User: The target is a lipocalin family protein from Flavobacteriaceae.

Target sequence: MNHLKKLFVLTFIVITAFACSNDDDNSDDTTAQNQANIIGIWKWVSSTENGTDIPLDECEILFTLTITSAQVTSTDFYGVDCTMVDTFTVDYTINGNTVSITEEGETYTSEITTLNSTTLTIKEVDGSDVYTDTYTRQ

Starting nanobody, numbered sequentially: EVQLVESGGGLVQPGGSLRLSCAASGYSVSSYAMGWYRQAPGKGREFVAAILRSGSTDYADSVKGRFTISRDNSKNTVYLQMNSLRAEDTAVYYCAADRLGFIYRRYWGQGTQVTVSS

Predicted structure:
Amino acid sequence: MNHLKKLFVLTFIVITAFACSNDDDNSDDTTAQNQANIIGIWKWVSSTENGTDIPLDECEILFTLTITSAQVTSTDFYGVDCTMVDTFTVDYTINGNTVSITEEGETYTSEITTLNSTTLTIKEVDGSDVYTDTYTRQ
Amino acid sequence: EVQLVESGGGLVQPGGSLRLSCAASGYSVSSYAMGWYRQAPGKGREFVAAILRSGSTDYADSVKGRFTISRDNSKNTVYLQMNSLRAEDTAVYYCAADRLGFIYRRYWGQGTQVTVSS
């Protein structure tokens, strides 16, 4: 088992050196494509934690992201009847598939795993936990 | 890493008062919405109170007029003042914090037990 792991690690190291030669052009193209495609209004439709679906409640299904060329605005709903509305607006950046925001000196990064004309899926890793949120374009 | 640590639970007689605290680290209590939830044995977790970034608050009907949520930014702490406690308020109380952005994250504390009995 350890010999197989060592062999795979050495093989992947050689493969990753080859993959690094592709980053210069593909990363720039991916950034511009994601910057253009992410703009819009996105309604939250599903969430997972470590691959397990986390049900959205009656207030959570109202949540939206409104994304411009420079900012993302979250619109969130609270209370018994979901009548309390809160918004949060922050600047963001994209580098390749990585999305970054900074709030009060804290930087959060996430990965775009799907982005097309209908669907946005964002992944975040926090320690050993993996979170995804999927949105549909409005 | 965001951590929420509840304290202030305990045993109290009906009609008594308790003040719960939720101390946050790795998270500013003024940046996002904060809330209190509770879970009685054999029941689902239920909403108790929330305080928004704006300072606006809301409460479950069962606690309105008896419970007050508040926030102290200088201590990075959210409170739940519980007055006129009743046996049906017996539960584990959880602090929750919502982080917004591209990923919606709700963080939970470990909970603090509140027991109302004679």

Expert: All structures and binding effects here come from computed models of the complex, not from measurements.

User: What does Ser28Thr/Tyr32Arg/Thr57Ile do?

Expert: In the binder, Ser28 grazes target Glu104, Tyr32 rests on target Phe88, and Thr57 brushes target Met84. Computed binding stays about level, so the parent sequence is kept. Arg32 and Ile57 keep their predecessors' partners, and Thr28 hydrogen-bonds to target Glu104. Binder Ser31 loses its own bond to that glutamate and CDR3 loses contacts with target Ser74, so gains and losses may cancel.

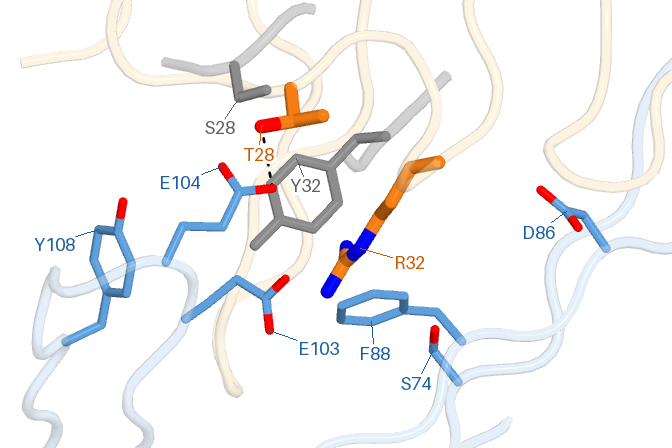
Tyr32Arg and Ser28Thr near target Phe88, Glu103 and Glu104, with old side chains gray, new ones orange and target residues blue. In every panel, a dashed line is a polar contact in that particular model; a bond that most other predictions lack is treated as absent in the text.

User: And Ala33Phe?

Expert: Ala33, in CDR1, lies against target Tyr78. The replacement is predicted to be harmless, with no clear gain, and is not carried forward. The phenylalanine meets the same tyrosine, while binder Tyr32 picks up target Glu103. There seems to be room for a ring here, but little reward for it alone.

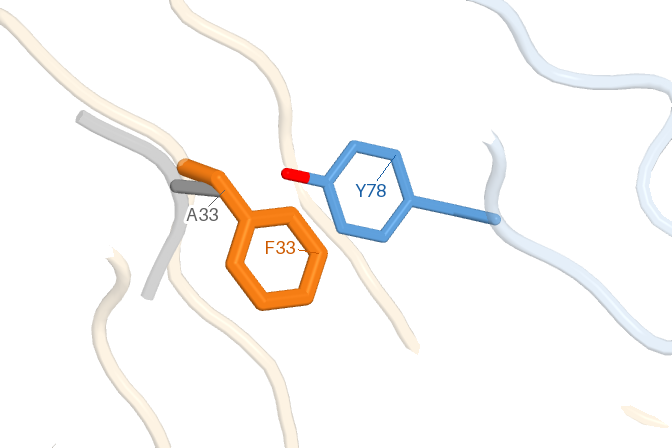
Ala33Phe beside target Tyr78.

User: What about Phe102His?

Expert: This CDR3 phenylalanine sits among target Ile38, Ile67, Val72, Tyr92, Val99, Ile101 and Ile122, with its backbone hydrogen-bonded to target Tyr135. The candidate scores below the parent sequence. The pose shifts, His102 touches only target Ser110, and binder Ile103 loses target Thr132 and Asp133. A polar ring probably suits this greasy pocket poorly.

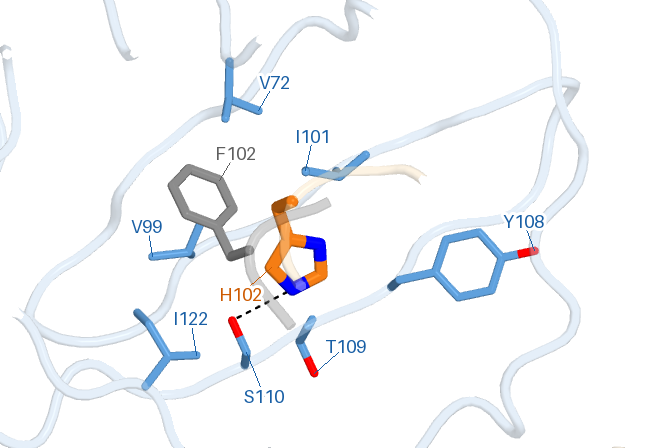
Phe102His with target Val72, Val99, Ile101, Ser110 and Ile122.

User: How does Leu52Ile fare?

Expert: Leu52, in CDR2, contacts target Tyr78, Met84 and Asp86. Computed binding goes up, and this becomes the parent sequence. Isoleucine keeps the same partners, and binder Ile103 gains target Tyr131. Branching nearer the backbone may fit this patch better, though the contacts do little to explain the gain.

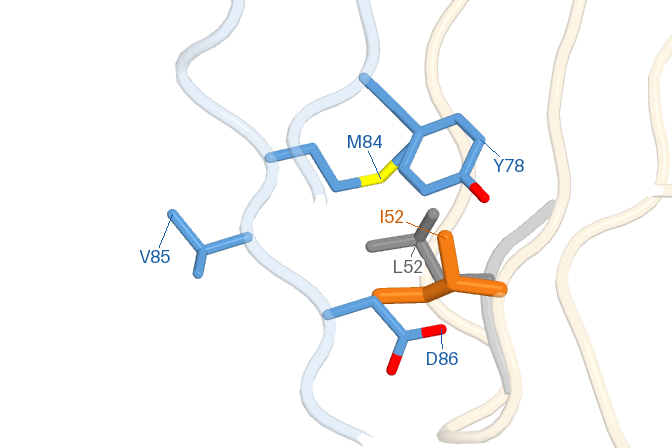
Leu52Ile against target Tyr78, Met84 and Asp86.

User: What happens with Ser56Ile/Phe102Val/Tyr104Ala?

Expert: Ser56 skims target Met84, and Phe102 fills the hydrophobic pocket. Tyr104, also in CDR3, lies on target Trp44 and Phe63 and makes a backbone hydrogen bond to target Asp133. The combination is predicted to be very damaging. Ile56 settles onto Met84, but Val102 keeps only target Val72, Val99 and Ile122 and the Tyr135 bond. Ala104 still meets both rings but loses the Asp133 bond. Shrinking both aromatic side chains likely leaves gaps, although the blame cannot be divided.

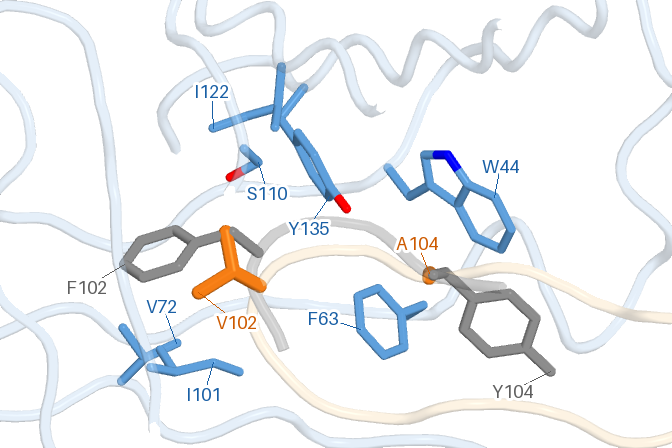
Phe102Val and Tyr104Ala with target Trp44, Phe63, Val72 and Ile122.

User: And Arg106Lys?

Expert: Arg106, in CDR3, makes only glancing contact with target Glu60 and Tyr78. The replacement is predicted to be harmful. Lysine keeps the positive charge and still grazes Glu60, but no longer Tyr78. So small a change in contacts leaves the drop unexplained.

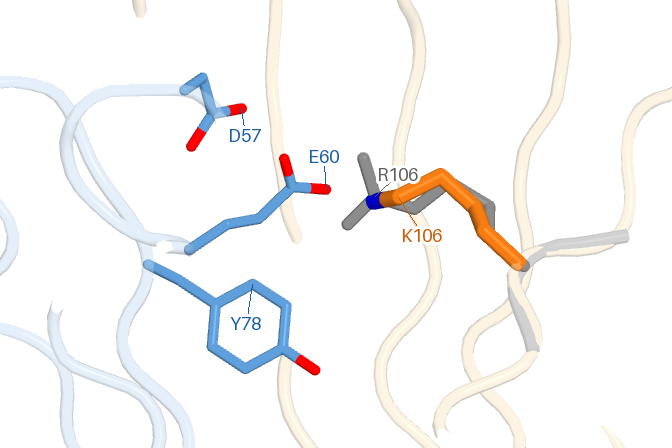
Arg106Lys near target Asp57, Glu60 and Tyr78.

User: What comes of Phe102Leu/Ile103Glu/Tyr104Phe?

Expert: Between the pocket-bound Phe102 and Tyr104 on its aromatic patch, binder Ile103 lies across target Ile122, Glu124, Tyr131, Thr132 and Asp133. Computed binding goes down. Leu102 keeps target Val99 and Ile101 and the Tyr135 bond. Phe104 adds target Glu60 and Asp76 but loses the Asp133 bond. The binder's new Glu103 retains only Ile122 and Glu124, placing negative charges close together. That repulsion is a plausible cause, though no replacement is isolated.

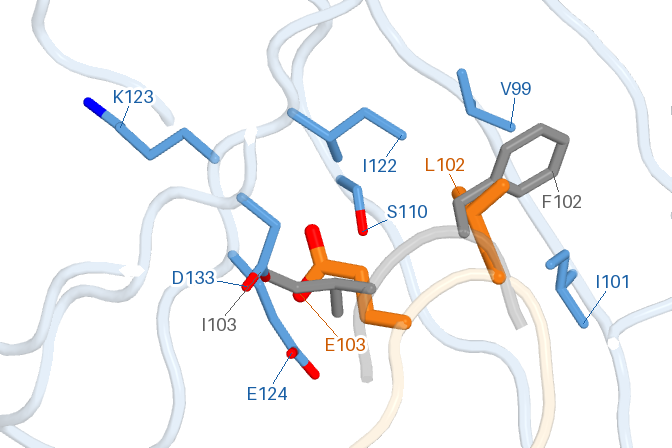
Phe102Leu and Ile103Glu with target Val99, Ile101, Ile122 and Glu124.

User: What does Tyr104Gly do?

Expert: It removes the ring that lies on target Trp44 and Phe63, and is predicted to destabilize the complex greatly. Gly104 makes only a backbone hydrogen bond, now to target Glu124 instead of Asp133. Binder Leu100 and Gly101 also let go of target Ser74, and Leu100 of target Asp76. The tyrosine probably both covers the aromatic patch and steadies the loop, which flexible glycine cannot do.

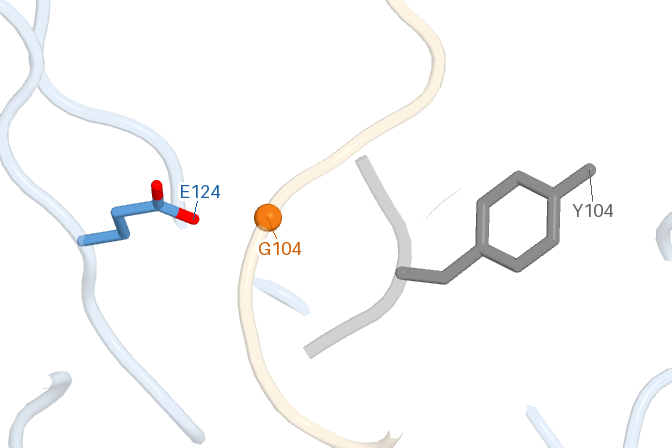
Tyr104Gly near target Glu124, with the old binder overlaid on the new pose.

User: How about Ile52Tyr/Arg99His/Ile103Leu?

Expert: Ile52 sits on target Tyr78, Met84 and Asp86, and Ile103 on the surface around target Ile122 and Asp133. Arg99, in CDR3, leans on target Tyr108 and forms a salt bridge with target Glu124. This candidate scores far below the parent sequence. The prediction finds no reliable placement for the binder, so its contacts cannot be read. Crowding at 52 or loss of the charge at 99 might contribute, but both are guesses.

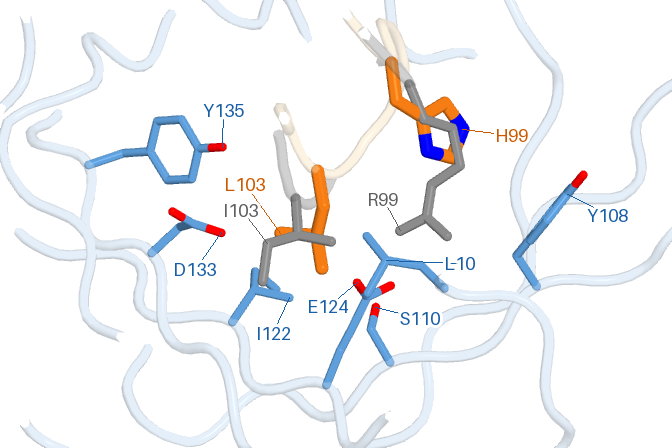
Ile103Leu and Arg99His with target Tyr108, Ile122, Glu124 and Asp133.

User: And Tyr32Arg/Ala33Phe/Phe102Leu?

Expert: Tyr32 touches target Phe88, Ala33 touches target Tyr78, and Phe102 occupies the pocket. Together the replacements are predicted to be advantageous, and all three enter the parent sequence.

The pose shifts. Arg32 keeps Phe88 and adds a salt bridge to target Glu103, while Phe33 stays on Tyr78. Leu102 contacts target Val72, Val99 and Ile101, without the Tyr135 bond. Binder Leu100 moves from target Ser74, Asp76 and Phe88 to target Glu103, Glu104 and Tyr108. Each replacement has already appeared in a candidate that brought no predicted gain, so the benefit may depend on their combination in this pose.

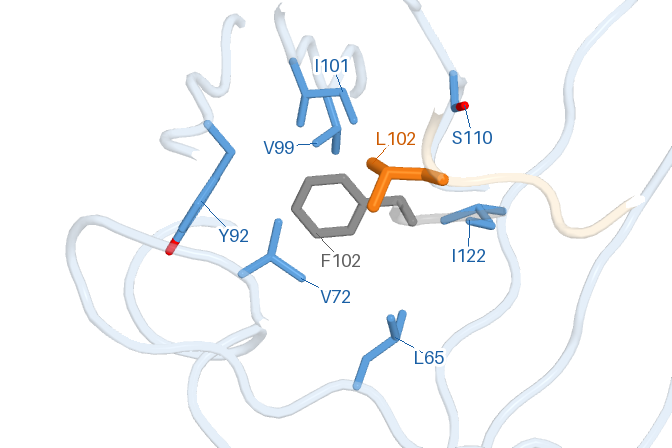
Phe102Leu among target Val72, Tyr92, Val99, Ile101 and Ile122.

User: What is the effect of Arg53Trp?

Expert: Arg53, in CDR2, rests against target Phe88. Computed binding goes down sharply. Trp53 only skims target Asp86, and the pose moves: binder Ser31 loses its bond to target Glu104, and Leu100 leaves target Glu104 and Tyr108. A rigid, bulky ring may fit badly where a flexible, positive side chain suited the acidic surroundings.

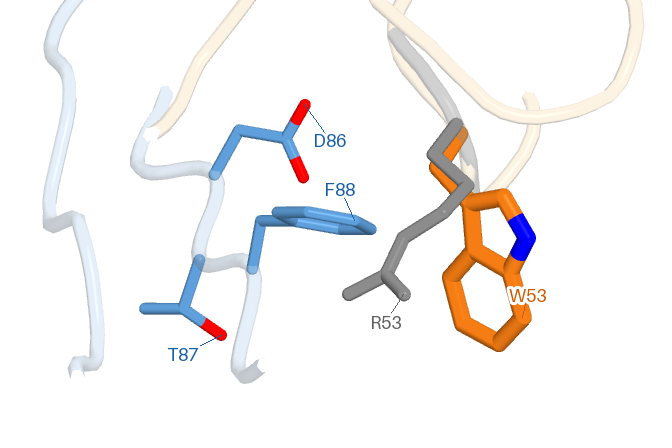
Arg53Trp beside target Asp86, Thr87 and Phe88.

User: What about Ile103Lys?

Expert: Binder Ile103 still spans target Ile122, Glu124, Tyr131, Thr132 and Asp133. The replacement is predicted to be very harmful. Lysine forms a salt bridge with Asp133 but abandons the other partners, and binder Tyr104 loses its backbone bond to that aspartate. An ion pair apparently cannot repay the lost packing. Shape may matter too, since the candidates with glutamate or leucine here also score lower, albeit with other replacements.

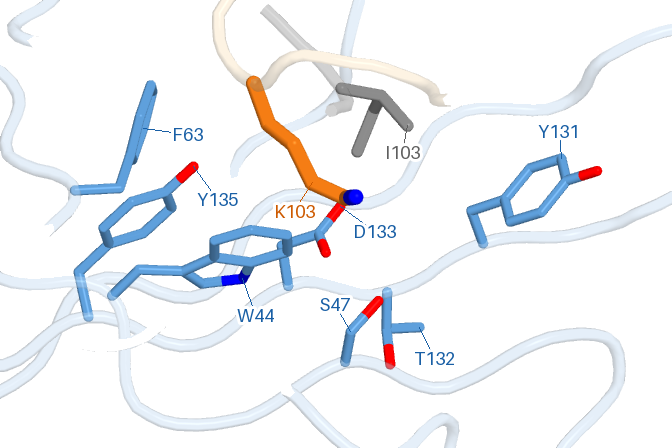
Ile103Lys near target Tyr131, Thr132 and Asp133.

User: And Ser31Ala?

Expert: Ser31, in CDR1, hydrogen-bonds to target Glu104. Alanine is predicted to be tolerated, with no real gain, so serine stays. Ala31 still touches the glutamate, while binder Arg32 loses target Phe88 and binder Asp58 loses target Gly79. The hydrogen bond seems to be worth little, perhaps because water competes for it.

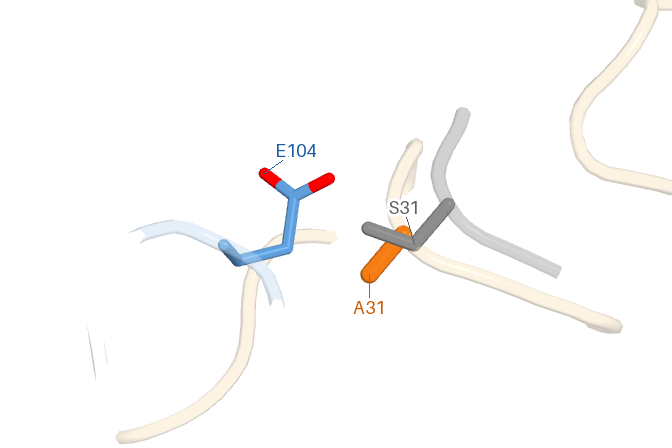
Ser31Ala beside target Glu104.

User: How does Leu100Arg do?

Expert: Leu100, in CDR3, now lies against target Glu103, Glu104 and Tyr108. The candidate scores below the parent sequence. Arginine reaches target Phe63, Ser74 and Asp76 instead, with a salt bridge to Asp76 and a hydrogen bond to target Tyr78. Binder Gly101 loses its backbone bond to target Glu103. The new polar contacts apparently do not make up for rearranging the loop.

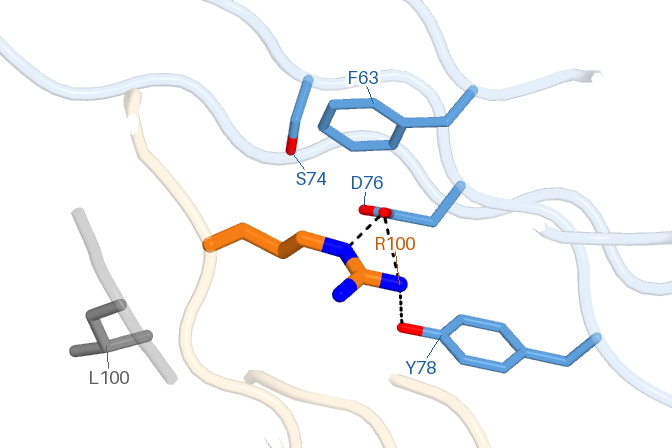
Leu100Arg with target Phe63, Ser74, Asp76 and Tyr78, the old binder overlaid on the new pose.

User: And Leu100Phe?

Expert: This puts a ring in place of the same leucine, beside target Glu103, Glu104 and Tyr108. It is predicted to destabilize the complex. Phe100 turns to target Phe88 and Val90, binder Gly101 again loses its bond, and binder Leu102 gains target Ile122 and Tyr135 but loses target Ile101. Both larger side chains leave the leucine's site, suggesting that size matters here as well as hydrophobicity.

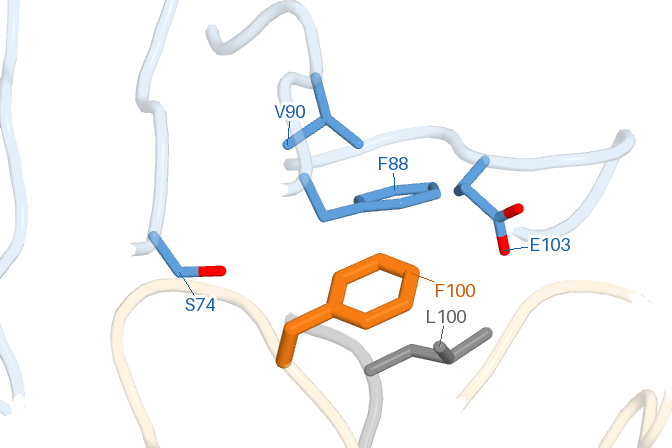
Leu100Phe with target Phe88, Val90 and Glu103, the old binder overlaid on the new pose.

User: Which sequence comes out best overall?

Expert: The one carrying Tyr32Arg/Ala33Phe/Leu52Ile/Phe102Leu. It scores far above the starting nanobody, and its interface is predicted with confidence.

Final sequence: EVQLVESGGGLVQPGGSLRLSCAASGYSVSSRFMGWYRQAPGKGREFVAAIIRSGSTDYADSVKGRFTISRDNSKNTVYLQMNSLRAEDTAVYYCAADRLGLIYRRYWGQGTQVTVSS

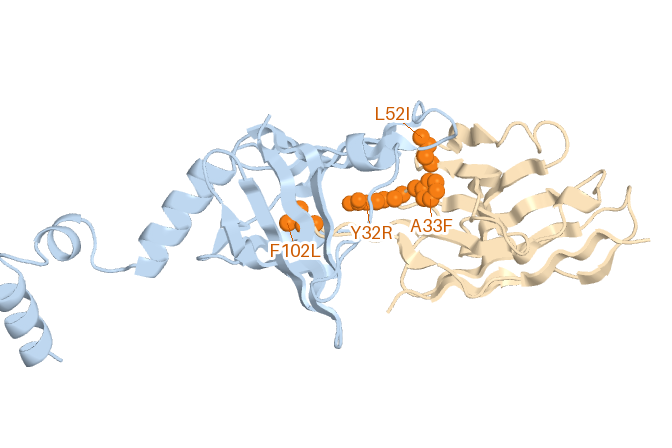
The final complex, with the target pale blue, the binder pale orange and side chains that differ from the start as orange spheres.

User: What does this target want from a binder?

Expert: The predictions favor a CDR3 with well-fitted hydrophobic side chains. That means leucine at binder position 100, leucine or phenylalanine at 102 against target Val72, Val99 and Ile101, isoleucine at 103 across target Ile122 and Tyr131, and tyrosine at 104 over target Trp44 and Phe63.

Around this core, they favor binder Ile52 on target Tyr78 and Met84, and keeping binder Arg53 and Arg106. The best design also pairs binder Arg32 with target Glu103 and binder Arg99 with target Glu124, though neither is tested alone. Binder positions 31 and 33 look more forgiving.

The predictions argue against histidine at binder position 102, charge at 103, stripping the ring from 104, and bulkier residues at 53 or 100. Even on this acidic target, a new salt bridge does not improve computed binding when it displaces good packing.